A minibinder against endoribonuclease YbeY

The binder covers a face of YbeY, here from the Patescibacteria group, where a sheet of strands meets a helix. Aromatic and aliphatic side chains fill the middle, with acidic residues along the sheet's side and mixed charges on the helix. All structures and binding effects described here come from a structure prediction model, and none from a laboratory test.

Target: MTDNFEVLNMTKGTLPSVPFEKIKTAILGEKYDLSLVFCGNRKSRELNRTYRDKDYPTNVLSFPLDKKSGEIFINPHVAKREASKFDKNYKNFVGFLFIHGCLHLKGMEHGSTMEKAELKFCKEFGI

Starting binder: MLKEEVEKTKQLMKEGKLKEAWKLARSAFFAMDDDEDNSEEGKALKALIKELMEVFRKRYPNKN

A model of the two together, with the target as the first chain:
Amino acid sequence: MTDNFEVLNMTKGTLPSVPFEKIKTAILGEKYDLSLVFCGNRKSRELNRTYRDKDYPTNVLSFPLDKKSGEIFINPHVAKREASKFDKNYKNFVGFLFIHGCLHLKGMEHGSTMEKAELKFCKEFGI
Amino acid sequence: MLKEEVEKTKQLMKEGKLKEAWKLARSAFFAMDDDEDNSEEGKALKALIKELMEVFRKRYPNKN
């Protein structure tokens, strides 16, 4: 486990076999300090309420701490429910959400440029 | 145990170590059970989380 990437599982389930560290390094670089937190419905909702003035996806939340550090919160329960809406199995949808979160932390905004980057990284990592 | 985490979070914030304060508070937040969530210490922790989130949001505002 590297000094700049932490995965915290706050749920009772097992994590999907997504290559999170390789994805993080490819998008944000080795020096970016990232925490990936898997959390349940109640605590996820409470964090979203604190941000309540924004339309954050219920399945993922990206939260920058400074220029070179941030956090990504994923709710696996919601992700399992929504994966088929994106024509993905659960593992690949979690991978997509993580790619999406990393691109936001990199400074990208929703739009065609971000969508192209998502497709590129999904293809690169078999997502 | 939660009381110690609340006090340490406050101290880190006073020292300007906001990233460390956040990581401690966030981990404690996800670890606390229902009884802790309803305690005075749980309420204090959530207030610190809210304060920290507002600070980080002001420093790195959402671009959308």

Each variant is compared with the baseline, the best design so far. Substitutions are always in the binder, and the residues they contact belong to the target.

The first variant is F30G+M53F. On binder helix 2, F30 lies against target M10, V37, C39, K43, L47 and F73; on helix 4, M53 meets L47, T50, Y51 and F63. The pair is predicted to be tolerated, without gain, and is not kept. G30 has only a backbone hydrogen bond to K43, while F53 retains all four partners. Either the ring at 30 is dispensable or the new one compensates.

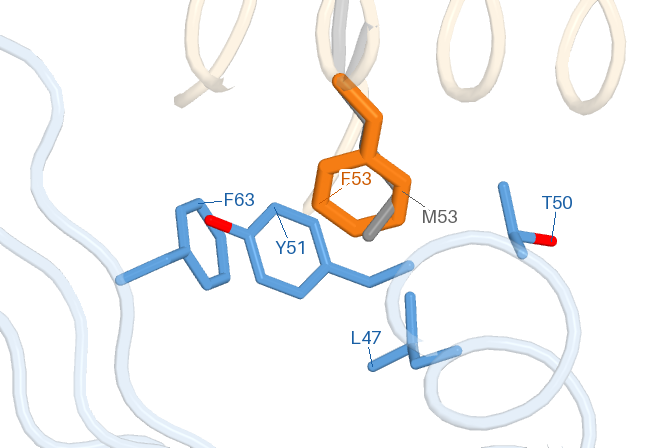
M53F, with the old side chain in gray, the new in orange, and target L47, T50, Y51 and F63 in blue. Dashes in these pictures mark polar contacts in a single prediction; the text counts only contacts that most of the models share.

F30Q+K46R+R57Y+N62F changes that same ring, the K46 salt bridge to target E46, the R57 contact with Y51, and a loop residue with no steady partner. Predicted affinity falls. Q30 loses C39, L47 and F73, and Y57 leaves Y51, which F62 now touches along with F63 and P64. The added loop packing apparently cannot cover the losses.

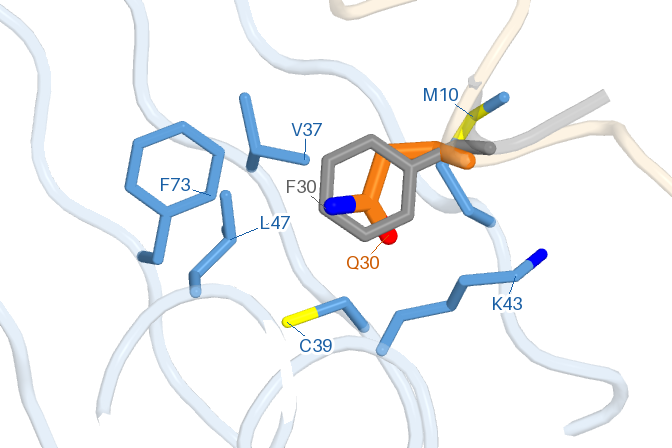
F30Q among target M10, V37, C39, K43, L47 and F73.

D34E+N62S lengthens the helix 3 acid paired with target R42 and shortens the free loop residue. Predicted affinity holds level, and the baseline stands. E34 only grazes R42, as S62 does Y51, suggesting that this salt bridge matters little.

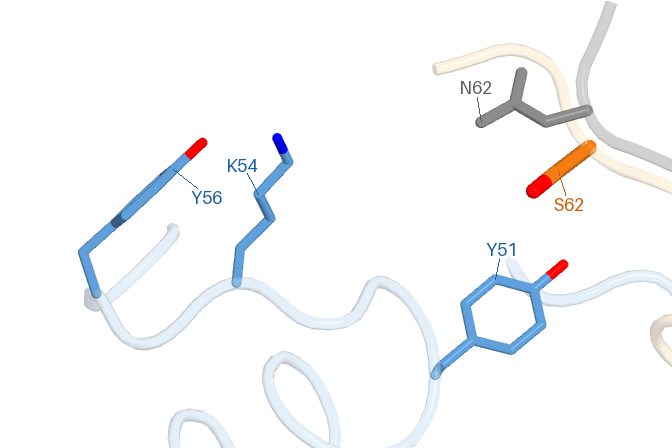
N62S near target Y51, K54 and Y56.

W22K+F29V+M53L+R57Q alters two helix 4 contacts and two helix 2 rings: W22 covers target F63, L65, E71 and F73, and F29 rests on K43, E46 and L47. The variant is predicted to bind far worse. It has no reliable placement, so lost aromatic packing is only a plausible cause.

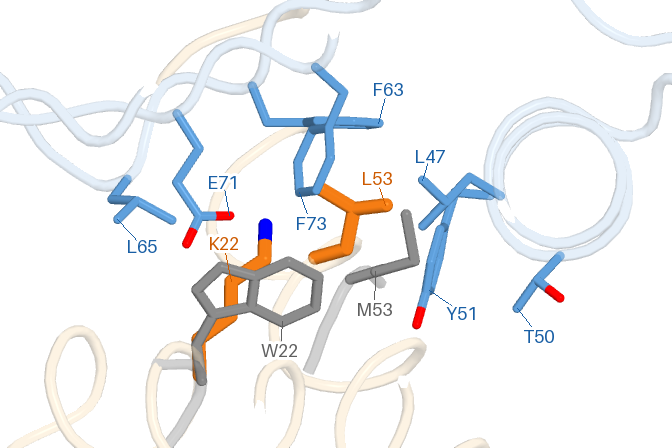
M53L and W22K with target L47, Y51, F63, L65 and F73.

F29I+K63Q replaces the ring on the target helix and a loop lysine touching target E109. Predicted affinity falls steeply. I29 keeps only its backbone hydrogen bond to K43, Q63 moves to P64, and binder M53 loses L47. A shorter, branched side chain probably cannot reach across the helix, though Q63 may contribute.

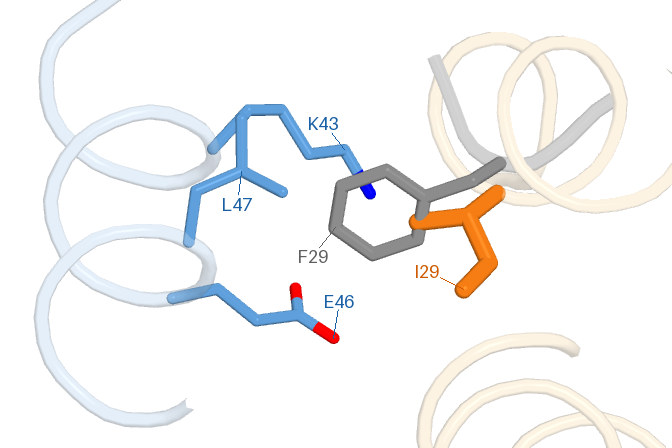
F29I beside target K43, E46 and L47.

In K19E+D37E+Y60R+K63Y, the old K19 and D37 pair with target D66 and R42, Y60 lies along P64 to K67, and K63 touches E109. The set is predicted to diminish binding. E37 adds a salt bridge to K43, but E19 sits near acidic D33 and D66. R60 keeps only P64 while reaching the L105 backbone, and Y63 makes scant contact. Repulsion and lost packing are both likely costs.

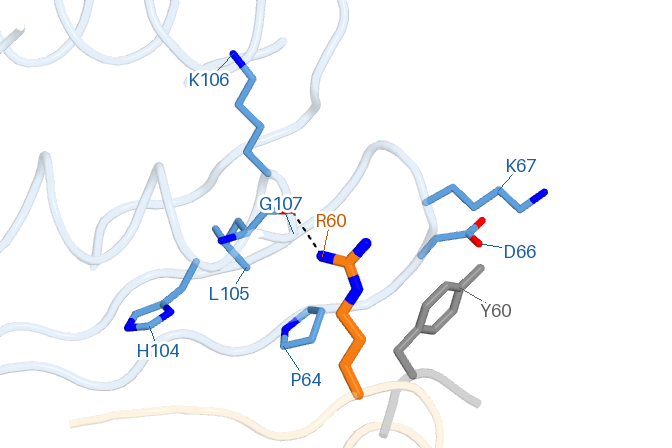
Y60R with target P64, D66, K67 and L105.

S27Q+F29Y+F30D+Y60Q changes a serine that skims target L8 and M10, both phenylalanines around K43 and L47, and the loop tyrosine. It is predicted to bind much more weakly. No dependable pose emerges; an acid facing the hydrophobic patch is one possible reason.

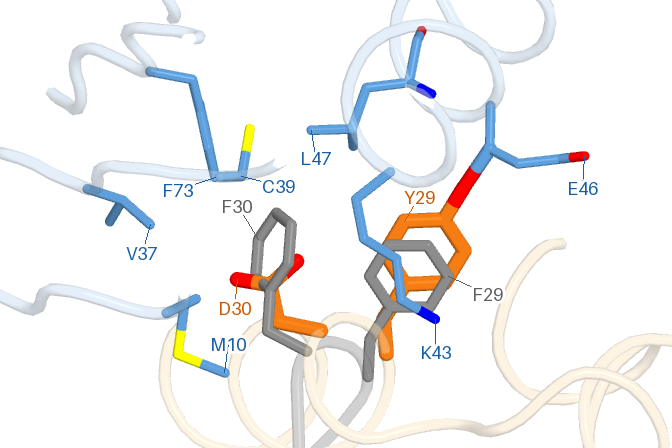
F30D and F29Y with target M10, V37, K43, L47 and F73.

R26E+K46T replaces the helix 2 arginine that bridges target E6 and E71, and the lysine paired with E46. Predicted affinity is about unchanged, and neither substitution is kept. E26 sits close to the like charge of E71, while T46 still touches E46. Binder K23 switches from target D33 to E71 and S35, perhaps standing in for the arginine.

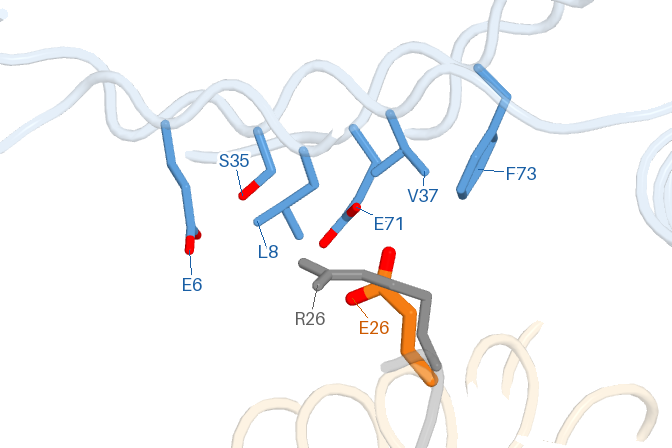
R26E facing target E6, S35, E71 and F73.

K19R+R26Q+F56Y+Y60F alters two basic residues facing the target's acids, F56 on target F63 and L65, and the neighboring loop tyrosine. The combination is predicted to be severely damaging. Three of the changes look conservative, and without a trustworthy pose the cause stays open.

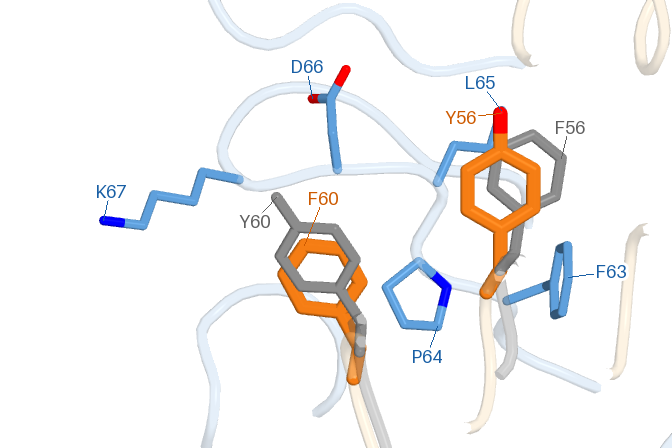
Y60F and F56Y along target F63 to K67.

R26L+I49V+R57K+Y60D changes the bridging arginine, an isoleucine that brushes target L47, the arginine on Y51 and the loop tyrosine. Predicted affinity falls sharply. V49 and K57 preserve their contacts, but L26 retains only F73 and D60 only P64. Since an earlier variant tolerates losing R26, suspicion leans toward Y60D.

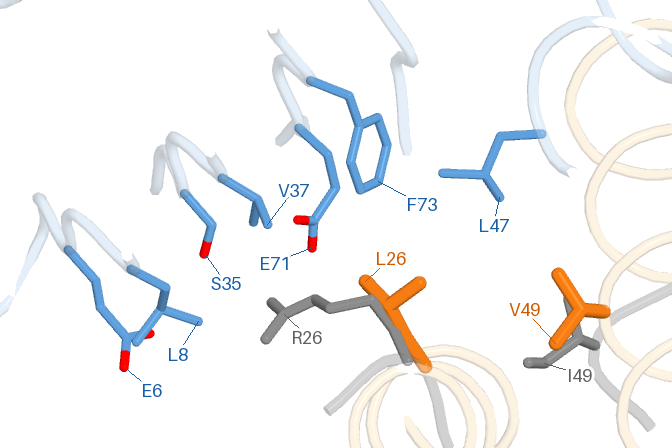
R26L and I49V with target E6, L47, E71 and F73.

K19R+K23H+R26P+N62T changes the free loop position and three helix 2 residues paired with target D66, D33, E6 and E71. It is predicted to bind far worse. The binder cannot be placed with confidence, possibly because proline disrupts the helix carrying W22, F29 and F30.

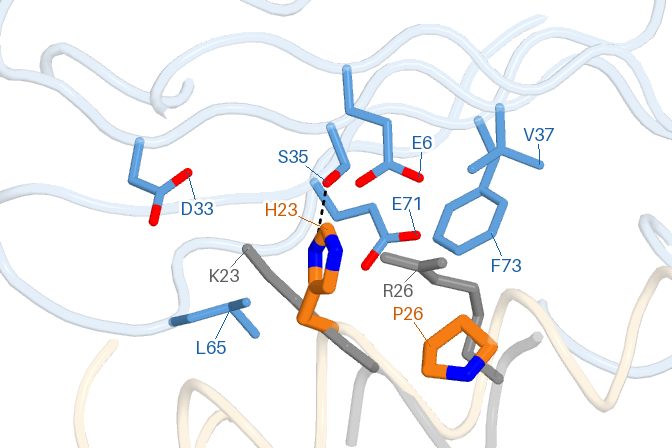
R26P and K23H with target E6, D33, S35 and E71.

F30W+R57F enlarges the ring on the hydrophobic patch and replaces the arginine on target Y51. The pair is predicted to bind more weakly. F57 still meets Y51, but W30 loses V37 and binder R26 loses F73. Tryptophan may fit awkwardly, or position 57 may prefer a flexible cation.

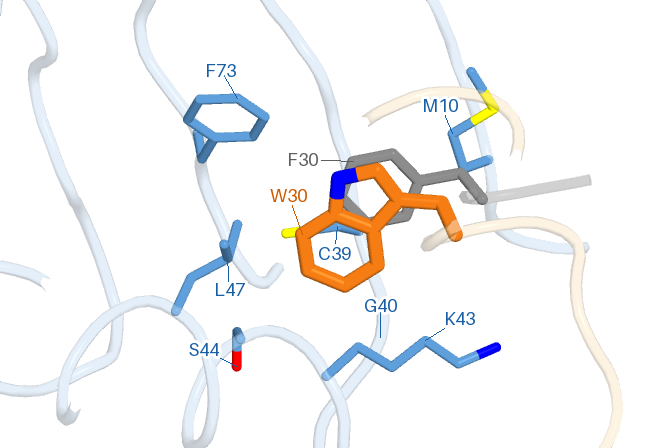
F30W among target M10, C39, K43, L47 and F73.

D33T+R57K changes a binder loop acid with no steady contact and the same arginine on Y51. It is predicted to boost binding and becomes the baseline. K57 packs against Y51 and hydrogen bonds to its backbone, while T33 stays unengaged. Elsewhere, binder R26 gains packing on E71, K19 loses its D66 bridge, and M32 loses its bond to K43. The lysine's new bond is a plausible cause, though an indirect effect of T33 cannot be excluded.

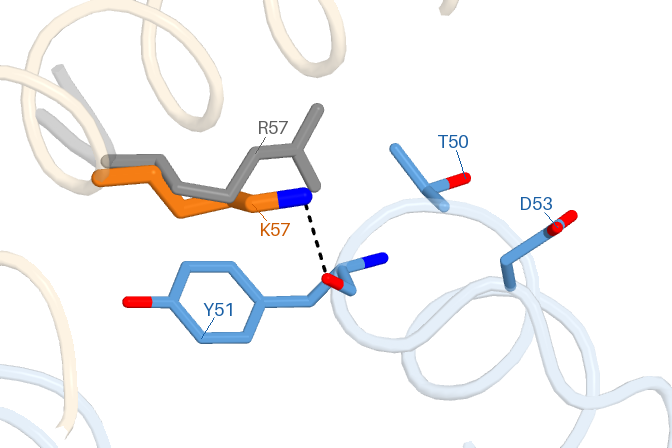
R57K beside target T50, Y51 and D53.

K23R+R26K+F56D+K57F swaps the bases facing target D33, E6 and E71, and replaces the ring on F63 and L65 along with the new lysine. Predicted affinity falls a long way, with no reliable pose. Putting aspartate against hydrophobic side chains is probably costly.

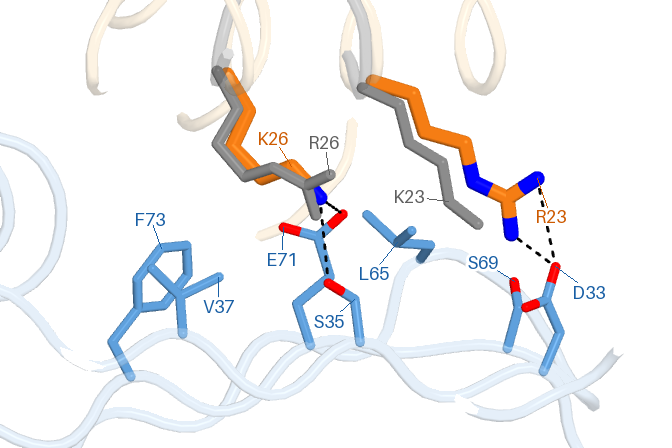
R26K and K23R with target D33, S35, E71 and F73.

K19L+K23P+F29Q+K63R replaces two lysines now paired with target D33, the ring on the target helix and the lysine at E109. This is predicted to diminish binding greatly. Its contacts are uncertain, but a helical proline and the loss of F29 are both reasonable suspects.

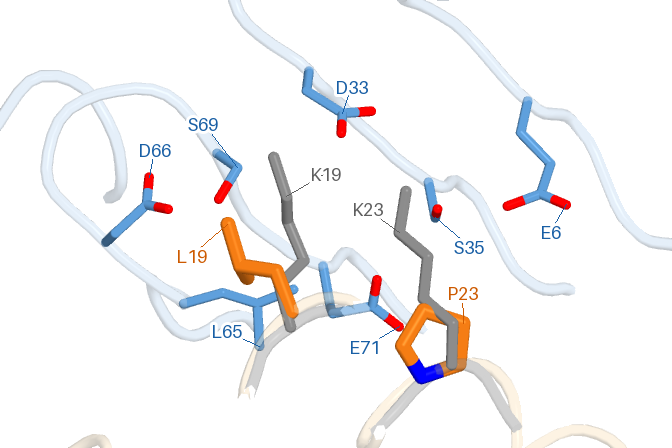
K19L and K23P, laid onto the earlier design's pose, with target E6, D33, L65 and D66.

D34P+M53F removes the acid paired with target R42 and the methionine among L47, T50, Y51 and F63. It is predicted to bind about as well, so the baseline stays. P34 has no steady partner, F53 keeps all four, and binder Y60 loses K67. The site seems to accept either hydrophobic residue.

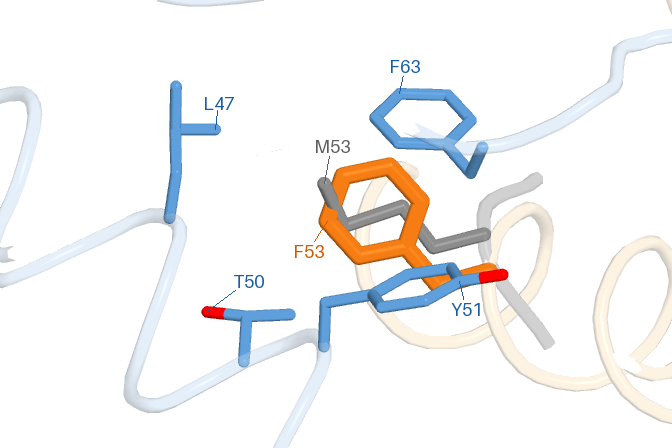
M53F against target L47, T50, Y51 and F63.

E41D+K46L changes a noncontacting helix 4 acid and the lysine bridging target E46. The variant is predicted to bind worse. D41 remains unengaged, L46 merely packs against E46, and binder K50 takes over the bridge, while R26 loses its hydrogen bond to S35. Because the variant with T46 tolerates losing the same bridge, the contacts offer no clear explanation.

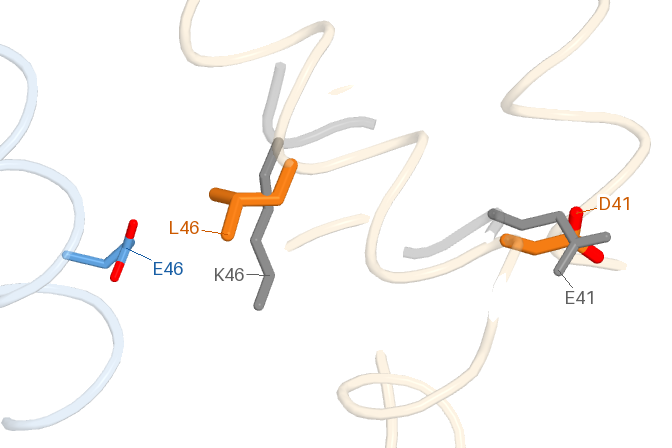
K46L and E41D with target E46.

D34P+M53F+E54D+F56L repeats the earlier pair, also shortening a noncontacting acid and replacing the ring on target F63 and L65. Predicted affinity rises, and all four substitutions enter the baseline. F53 keeps its partners, L56 touches only L65, and P34 and D54 make no steady contact. Binder D37 and K63 gain salt bridges to K43 and E109, and N62 bonds to the backbone of target S62. As D34P+M53F alone is neutral, the gain appears to need E54D, F56L or both; perhaps leucine leaves room for the larger F53.

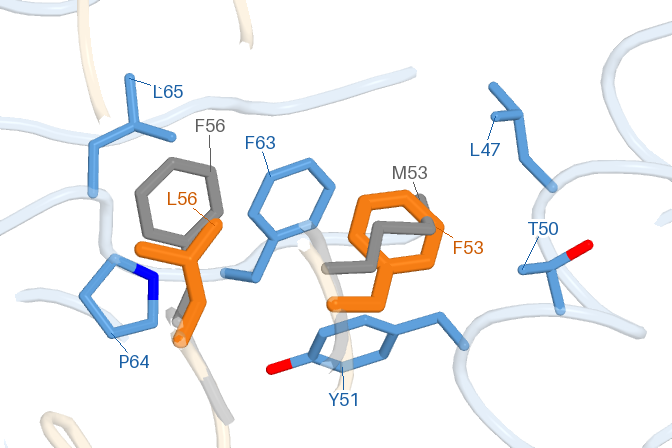
M53F and F56L with target L47, Y51, F63 and L65.

K50E+K57W replaces the helix 4 lysines resting on target T50 and Y51. The pair is predicted to be highly damaging. Both new residues hardly reach those partners, the bond to the Y51 backbone disappears, and binder W22 loses packing on E71 and F73. The disturbance seems to spread across the interface.

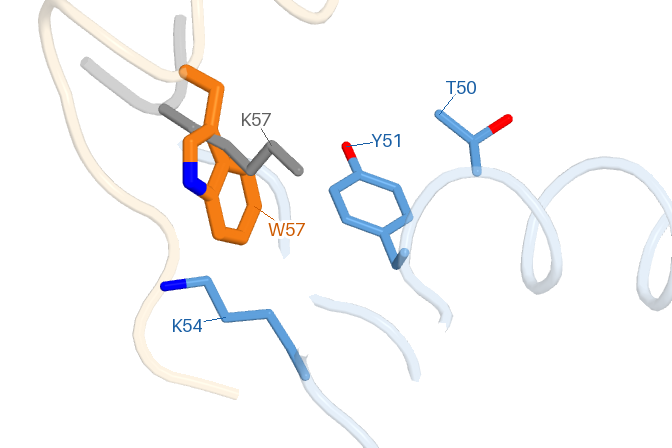
K57W near target T50, Y51 and K54.

The best design carries D33T+D34P+M53F+E54D+F56L+R57K. It is predicted to bind far more tightly than the start, with a confidently modelled interface.

Final binder: MLKEEVEKTKQLMKEGKLKEAWKLARSAFFAMTPDEDNSEEGKALKALIKELFDVLKKRYPNKN

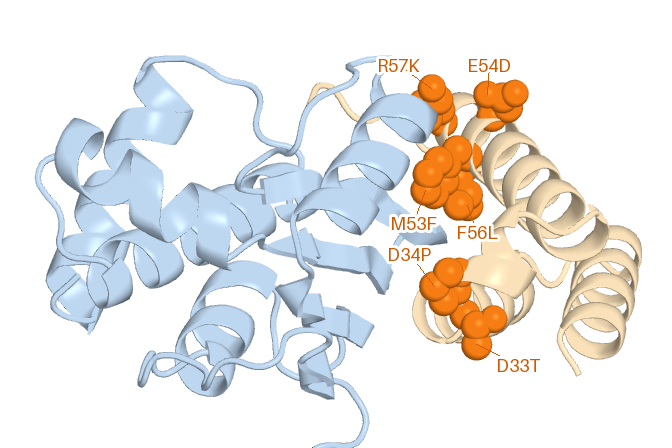
The final complex, with the target in pale blue, the binder in pale orange and side chains that differ from the start as orange spheres.

The predictions favor a binder with aromatic anchors: W22 on the target's sheet, F29 on its helix and Y60 along target P64 to K67. Every variant replacing one of these is predicted to bind worse, although none changes it alone. Binder F30 covers the hydrophobic patch but can be given up in at least one setting. On helix 4, the favored arrangement is phenylalanine at 53, leucine at 56 against target L65, and lysine at 57 reaching the Y51 backbone.

Around this core, the predictions favor complementary charges: binder K19, K23 and R26 toward target D33, E6 and E71, binder D37 toward R42 and K43, and binder K46 and K63 toward E46 and E109. Some individual salt bridges appear expendable, notably the one from position 34. They disfavor, always among other changes, proline within helix 2, aromatic residues at 57, and acids at 19, 30, 50, 56 or 60.